Mutations in a nanobody designed against a Bacteroidales adenosylmethionine decarboxylase

The chosen site on adenosylmethionine decarboxylase from Bacteroidales posed a problem of mixed chemistry. Its helices carried nonpolar and aromatic side chains among numerous carboxylates, and the neighboring loops were polar. A binder had to cover the nonpolar surface while accommodating the charge around it.

Target sequence: MKHRFKGSHILAEFYGISNTNDDKDSLKLCLENCCEQARLTLMKFDHVVFPNGGYTAFALLAESHISIHTYPEYRSIFLDVFTCGDADTMKIIDLLSDYYQPEEKQIKVIERGNDNLNMQ

Starting nanobody (VHH): DVQLQASGGGSVQAGGSLRLSCVASQNISRMRIMGWYRQVPGSQRERVALIYKTRSYLAGSVEGRFTISRDNAKNSIYLQMNNLKPEDSAVYYCRAIGRGDYWGQGTQVTVSS

Here is the predicted structure of the unmutated complex.
Amino acid sequence: MKHRFKGSHILAEFYGISNTNDDKDSLKLCLENCCEQARLTLMKFDHVVFPNGGYTAFALLAESHISIHTYPEYRSIFLDVFTCGDADTMKIIDLLSDYYQPEEKQIKVIERGNDNLNMQ
Amino acid sequence: DVQLQASGGGSVQAGGSLRLSCVASQNISRMRIMGWYRQVPGSQRERVALIYKTRSYLAGSVEGRFTISRDNAKNSIYLQMNNLKPEDSAVYYCRAIGRGDYWGQGTQVTVSS
């Protein structure tokens, strides 16, 4: 696999989630499954819970990241997934959709970087 | 609404085995995550095992001795407990997380030396 300064960034919102509550080990099992299916390596995971039960979670991957911000009062979450190279970024979104089971999704895909070393 | 029925507890001598069962009233393939927790009187409920898809988590104190599994056709999860120790004595609760957060009523496990 060629090492490239190029990646795909998916910005997503999930709406209409009946239950945004998780514990750290449950979410980590989900993220480990996501990484296995997308052939990525989970390096670190951490998670901060707020008084309203919402949380912010961050998964540091070998060449990538996943971030999750939950808003229980809106039954909604923000997701950022960035992967370098040929990783199947949309697969991660599909797996997280299966996990949270939202009623609606909004998805934007942004291509990043340029692997042409001779570019002016 | 989902009902969880835990069973399979009992008394056993140290070194023995038990298999706990948890039957759900609805299709467990729709559950995000399922697992087993245990509680000794006067203590907080502690996580023992979780299962998500083909992946499982086991607490360090039971790793290598306990196995969690699921059978979607029977709407059940299981906890196989081998080489039981007196410190495994507790009430065991099954839990499912999906569109809601559901708990079973528990089943007592008592391990005597």

A structure prediction model produced every structure and binding outcome described here, and none was measured. Residues were numbered sequentially along each chain, without an antibody numbering scheme.

In the starting model, the nanobody's CDR2 lay against the helical residues of the target, with binder L50, Y52 and Y57 around target L29. Binder R47, K53 and R55 formed salt bridges to target carboxylates, while CDR1 and CDR3 reached the loop at target N19. Each variant was made from, and compared with, the best design up to that point, termed the template.

1. L50Y/Y52D greatly weakened predicted binding. In the template's CDR2, L50 had rested against target D25 and L29, and Y52 against target L29, C30, N33 and Y99. The variant could not be placed reliably on the target. Added bulk at position 50 or a carboxylate facing nonpolar surface at 52 could have been responsible, but the effects were not separable.

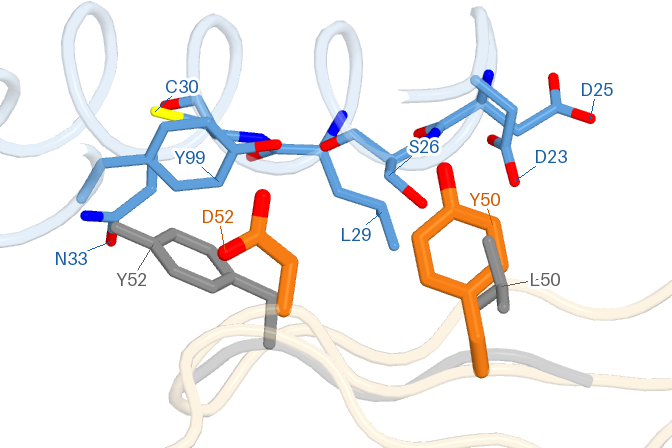
L50Y/Y52D overlaid on the template's pose near target D25, L29, C30 and Y99, with old side chains in gray, new ones in orange and target residues in blue. Dashes in these pictures mark polar contacts in a single prediction; the text counts only contacts that most of the models share.

2. The S56R/Y57H variant was about equal to the template in predicted binding. Both mutations lay in CDR2. H57 kept the tyrosine's contacts with target D25 and L29 and added a hydrogen bond to D25, without evident benefit. Arginine at 56, like serine, only grazed target L29. The template was retained.

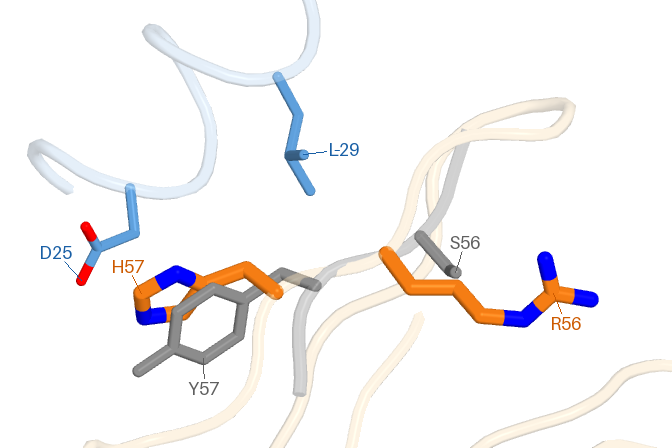
S56R/Y57H beside target D25 and L29.

3. The K53R/S56Y mutations left predicted affinity essentially unchanged and were not adopted. In CDR2, R53 reproduced the lysine's salt bridge to target D98, as expected of an exchange that conserved charge. Y56 remained at the fringe of target L29 despite its larger ring.

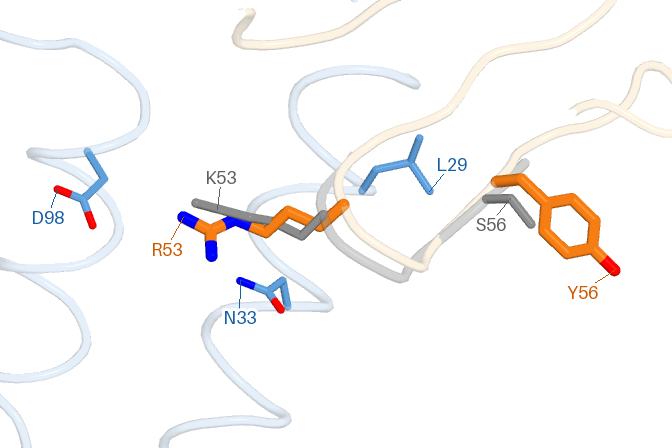
K53R/S56Y with target L29, N33 and D98.

4. The Y52Q/R55W variant was dropped, with far poorer predicted binding. No dependable model of the complex emerged. The mutations removed both the ring that had covered target L29, C30 and Y99 and the CDR2 arginine that had paired with target E32 and E36. Glutamine offered little nonpolar surface and tryptophan no charge, so either change could have contributed.

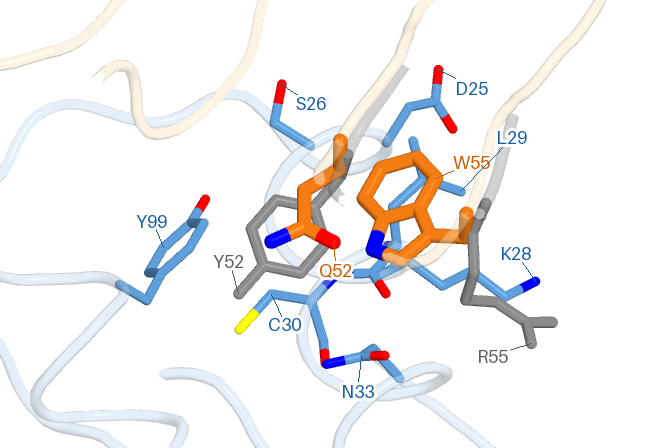
Y52Q/R55W overlaid on the template's pose near target L29, C30, N33 and Y99.

5. Applied to the template, S56T was predicted to be binding-neutral and was not retained. The added methyl group left the contact with target L29 as marginal as before. Together with the arginine and tyrosine variants, this suggested that position 56 contributed little to the interface.

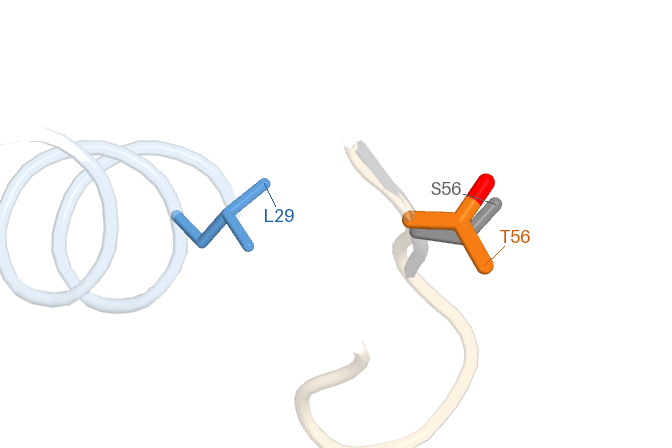
S56T next to target L29.

6. R32Y/Y57K improved predicted binding and became the template. In CDR1, R32 had formed a salt bridge with target D22 and hydrogen bonds to the backbone of target N19 and Y99, whereas Y32 merely brushed target Q101. K57 stayed against target D25 but lost the tyrosine's contact with L29. Elsewhere, binder M31 came to rest on target D98, and binder R99 on target Q101. These new contacts, or a positive charge beside D25, may have outweighed the losses, but neither mutation could be credited individually.

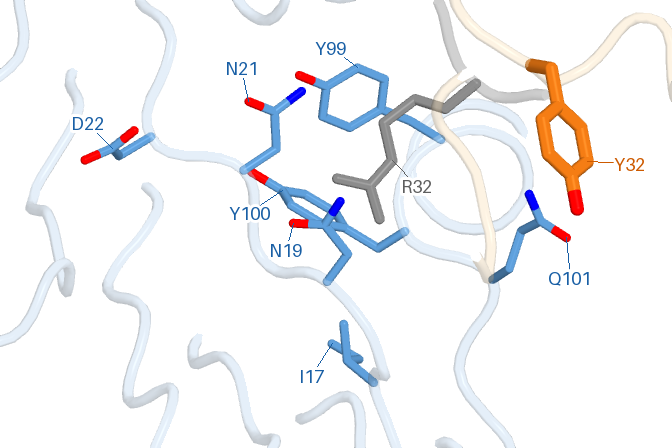
R32Y among target N19, D22, Y99 and Q101.

7. The Y52E variant was predicted to be a much weaker binder than the template. The tyrosine had lain against target L29, C30 and Y99, and with glutamate there no credible binding arrangement was found. This single mutation isolated the importance of position 52. Given the earlier aspartate and glutamine variants, the likely explanation was that a smaller, polar side chain could not replace the ring on this largely nonpolar patch.

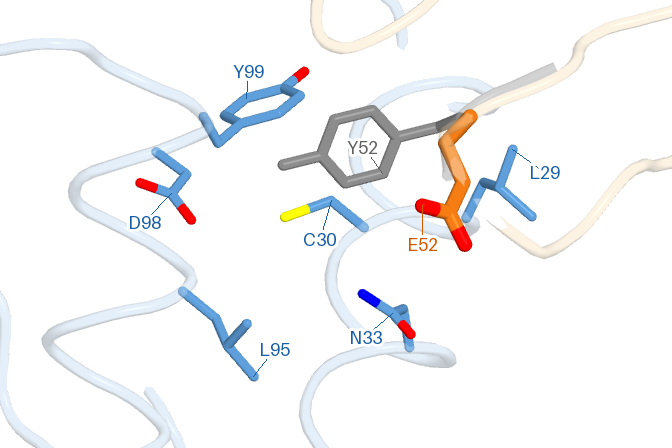
Y52E with target L29, C30, N33 and Y99.

8. The R55S/S56G mutations compromised predicted affinity and were discarded. S55 touched target L29 but lacked the arginine's salt bridges to target E32 and E36 and its contact with N33. Binder L50 also lost contact with target L29, and binder K57 with target D25. G56 still only skimmed L29. The lost charge pairing was a plausible cause, although glycine might also have loosened CDR2.

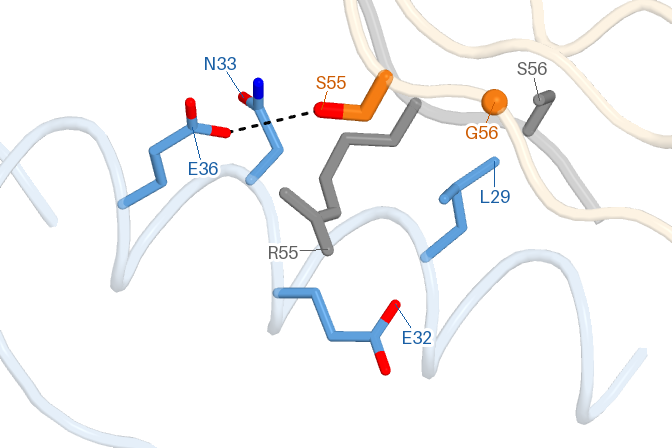
R55S/S56G with target L29, E32, N33 and E36.

9. The I97Q variant was kept as the new template, with better predicted binding. This CDR3 position made only slight contact with target N19 and N21, both before and after. Binder R55 gained a contact with target L29, while binder L50 lost its own. An amide may have suited the asparagine-rich loop better than a hydrocarbon, but the contacts did not clearly account for the gain.

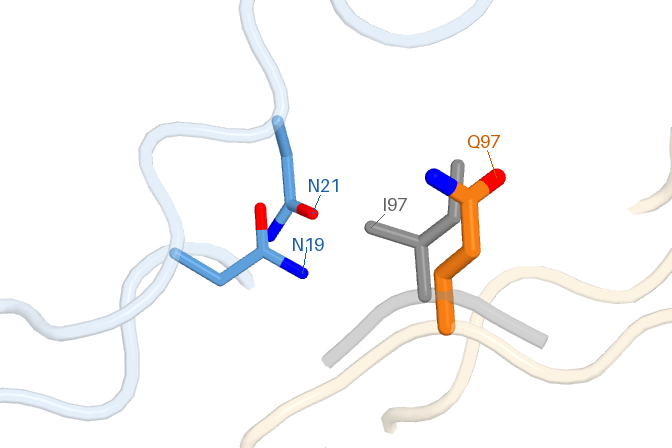
I97Q near target N19 and N21.

10. Applied to the template, I33N/T54D disfavored binding in the prediction and was set aside. In CDR1, I33 had rested against target S26 and Y99, whereas N33 made only a hydrogen bond to S26. In CDR2, T54 had lightly touched target N33 and E36, and D54 kept no consistent contact. Repulsion between D54 and target E36, or the cost of desolvating the new asparagine, could have explained the decline.

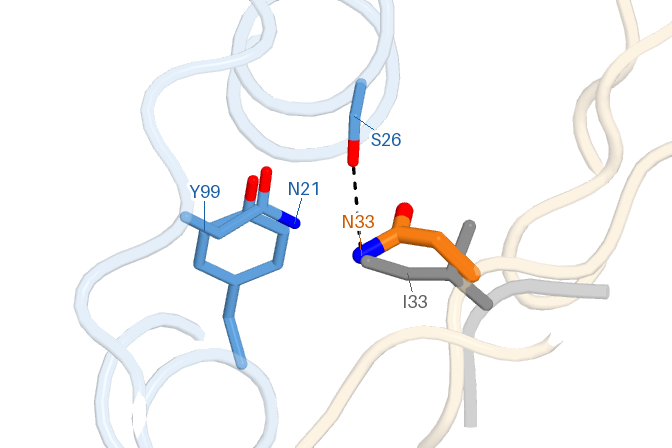
I33N with target N21, S26 and Y99.

11. K53N/S56F had no appreciable effect on predicted binding, and the template stood. Binder N53 kept the lysine's contact with target N33 but lost the salt bridge to target D98, while binder Y52 gained a contact with target N33. F56 stayed peripheral to target L29. The salt bridge from position 53 therefore appeared dispensable in this setting.

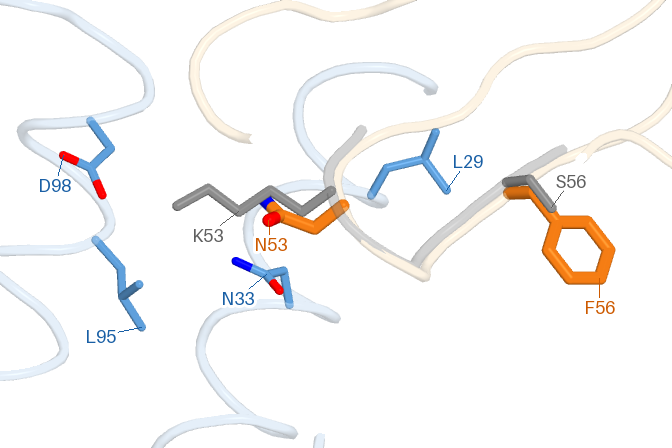
K53N/S56F with target L29, N33 and D98.

12. The I33A/R99K variant was a stronger predicted binder than the template and replaced it. A33 gave up the isoleucine's contact with target Y99 and only just reached target S26. In CDR3, K99 stayed against target Q101 without the arginine's hydrogen bond to that residue's backbone. Binder L50 regained its contact with target L29. A smaller residue at 33 may have let CDR2 settle more closely, but the contribution of each mutation was unresolved.

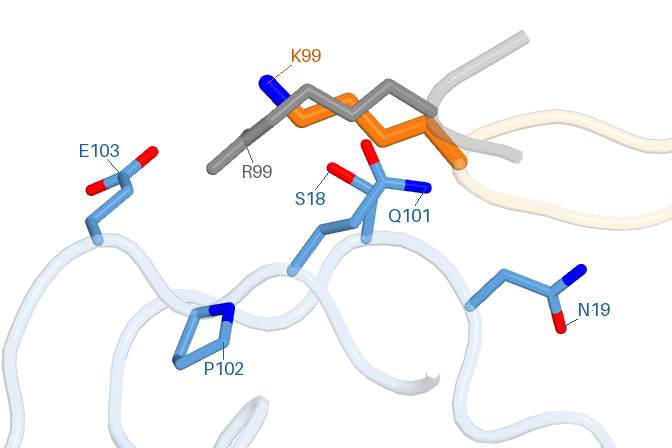
R99K near target S18, N19 and Q101.

13. The M31F/S56T mutations severely compromised predicted affinity and were rejected. In CDR1, M31 had lain against target D98 and Q101, whereas F31 made no lasting contact. T56 remained marginal to target L29. Binder R30 gained a backbone hydrogen bond to target Q101, and binder Y32 and Y52 gained contacts with target Y99 and N33, respectively, but these did not compensate. Since S56T had been neutral on an earlier template, M31F was the likelier cause.

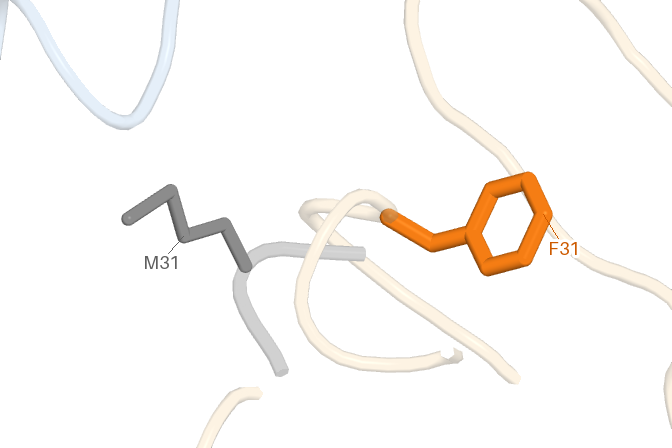
M31F with the template overlaid on the variant's pose, where no target residue was close enough to be drawn.

14. The Y32G/Y52E variant was dropped, as it was predicted to bind far worse. The model gave no trustworthy placement on the target. Y32 had made only a glancing contact with target Q101, whereas Y52 had covered target L29, C30 and Y99. Y52E alone had already produced a similar loss, so little could be inferred about glycine at 32.

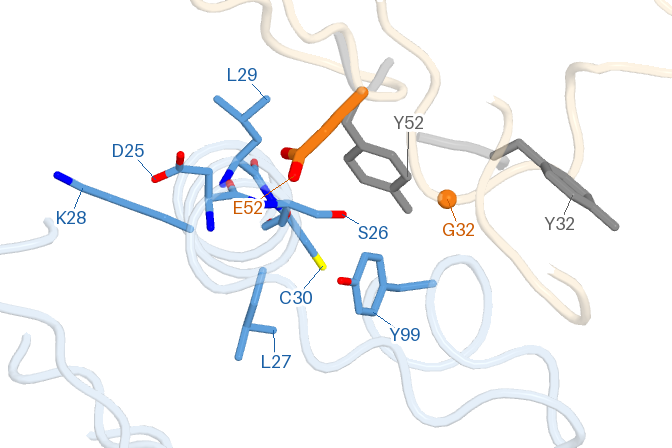
Y32G/Y52E overlaid on the template's pose near target S26, L29, C30 and Y99.

15. Applied to the template, L50E/Y52E strongly disfavored binding in the prediction. Again the complex could not be modelled with confidence. L50 had contacted target D25, S26 and L29, adjoining the patch under Y52. Carboxylates at both positions would have faced nonpolar surface and the like charge of D25, although Y52E could have been sufficient by itself.

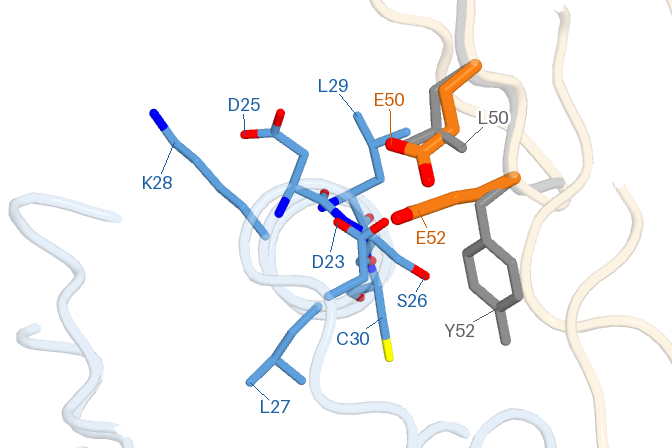
L50E/Y52E overlaid on the template's pose near target D25, S26, L29 and C30.

16. M31F weakened predicted binding and was not adopted. The methionine's contacts with target D98 and Q101 disappeared, as did the backbone hydrogen bond from binder G98 to target N19. Binder Y32 and Y52 again picked up target Y99 and N33. The flexible methionine probably fitted this edge of the site in a way that a rigid ring could not. The decline was smaller than with M31F/S56T.

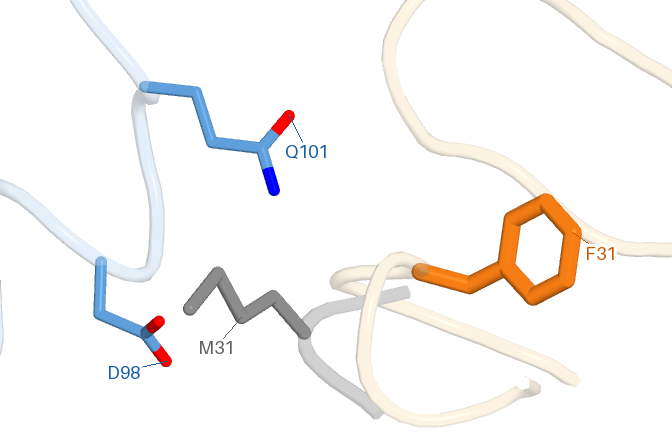
M31F with target D98 and Q101.

17. The S56T variant was comparable to the template in predicted binding and was not carried forward. T56 hardly touched target L29, and binder K99 lost its contact with target Q101 at no evident cost. The contacts did not explain why this otherwise neutral mutation had deepened the loss when combined with M31F.

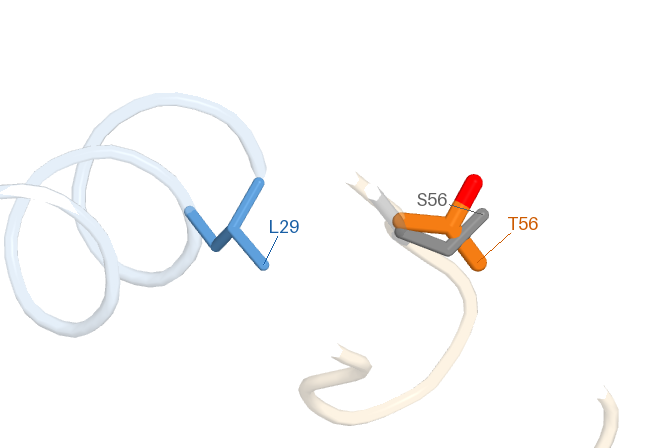
S56T beside target L29.

18. The L50R mutation sharply compromised predicted affinity, and the template remained unchanged. Leucine had fitted against target D25, S26 and L29, whereas the arginine variant yielded no convincing complex. Although an arginine might have paired with D25, its length and charge probably suited the space beside L29 poorly. The tyrosine and glutamate variants were consistent with a preference for a compact nonpolar residue, though both had also altered Y52.

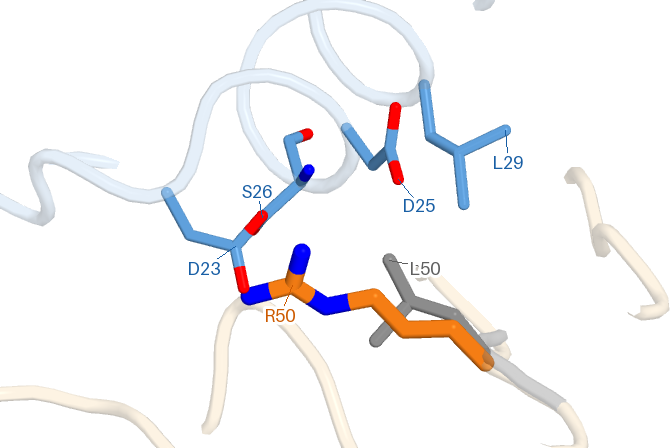
L50R overlaid on the template's pose near target D23, D25, S26 and L29.

The best design overall was variant 12, which carried R32Y/I33A/Y57K/I97Q/R99K relative to the start. It was predicted to bind far better than the starting nanobody, and its interface was modelled with confidence.

Final nanobody: DVQLQASGGGSVQAGGSLRLSCVASQNISRMYAMGWYRQVPGSQRERVALIYKTRSKLAGSVEGRFTISRDNAKNSIYLQMNNLKPEDSAVYYCRAQGKGDYWGQGTQVTVSS

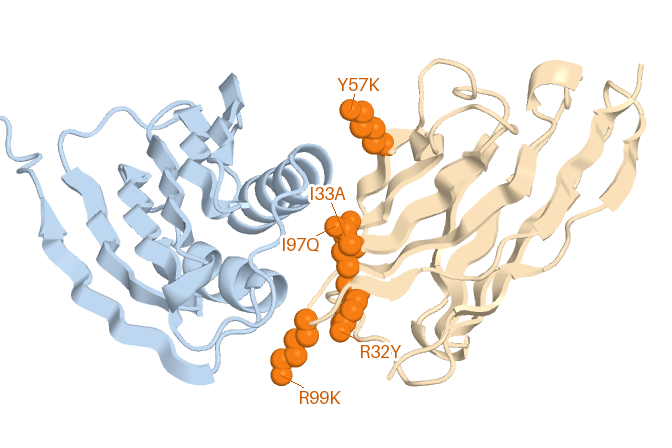
The final complex, with the target in pale blue, the binder in pale orange and side chains that differed from the start as orange spheres.

The predictions favored a nonpolar center bordered by positive charge. The center consisted of an aromatic ring at binder position 52, over target L29, C30 and Y99, and a compact aliphatic side chain at 50, against target D25, S26 and L29. Around it, binder R55 paired with target E32 and E36, and binder K57 and framework R47 with target D25, with R47 also reaching D23. R47 was never mutated, and R55 and K57 were never tested alone. At the edge, a flexible methionine at binder 31 suited target D98 and Q101, and the backbone of binder G98 hydrogen-bonded to target N19.

Glutamine at binder 97 was preferred to isoleucine, while Y32, A33 and K99 were supported only as parts of paired mutations. Position 56 generally tolerated varied side chains, and 53 did not appear to need its charge. The predictions argued most clearly against polar or acidic replacements for Y52, arginine at 50 and phenylalanine at 31, and more tentatively against removing the charge at 55 or adding a carboxylate at 54.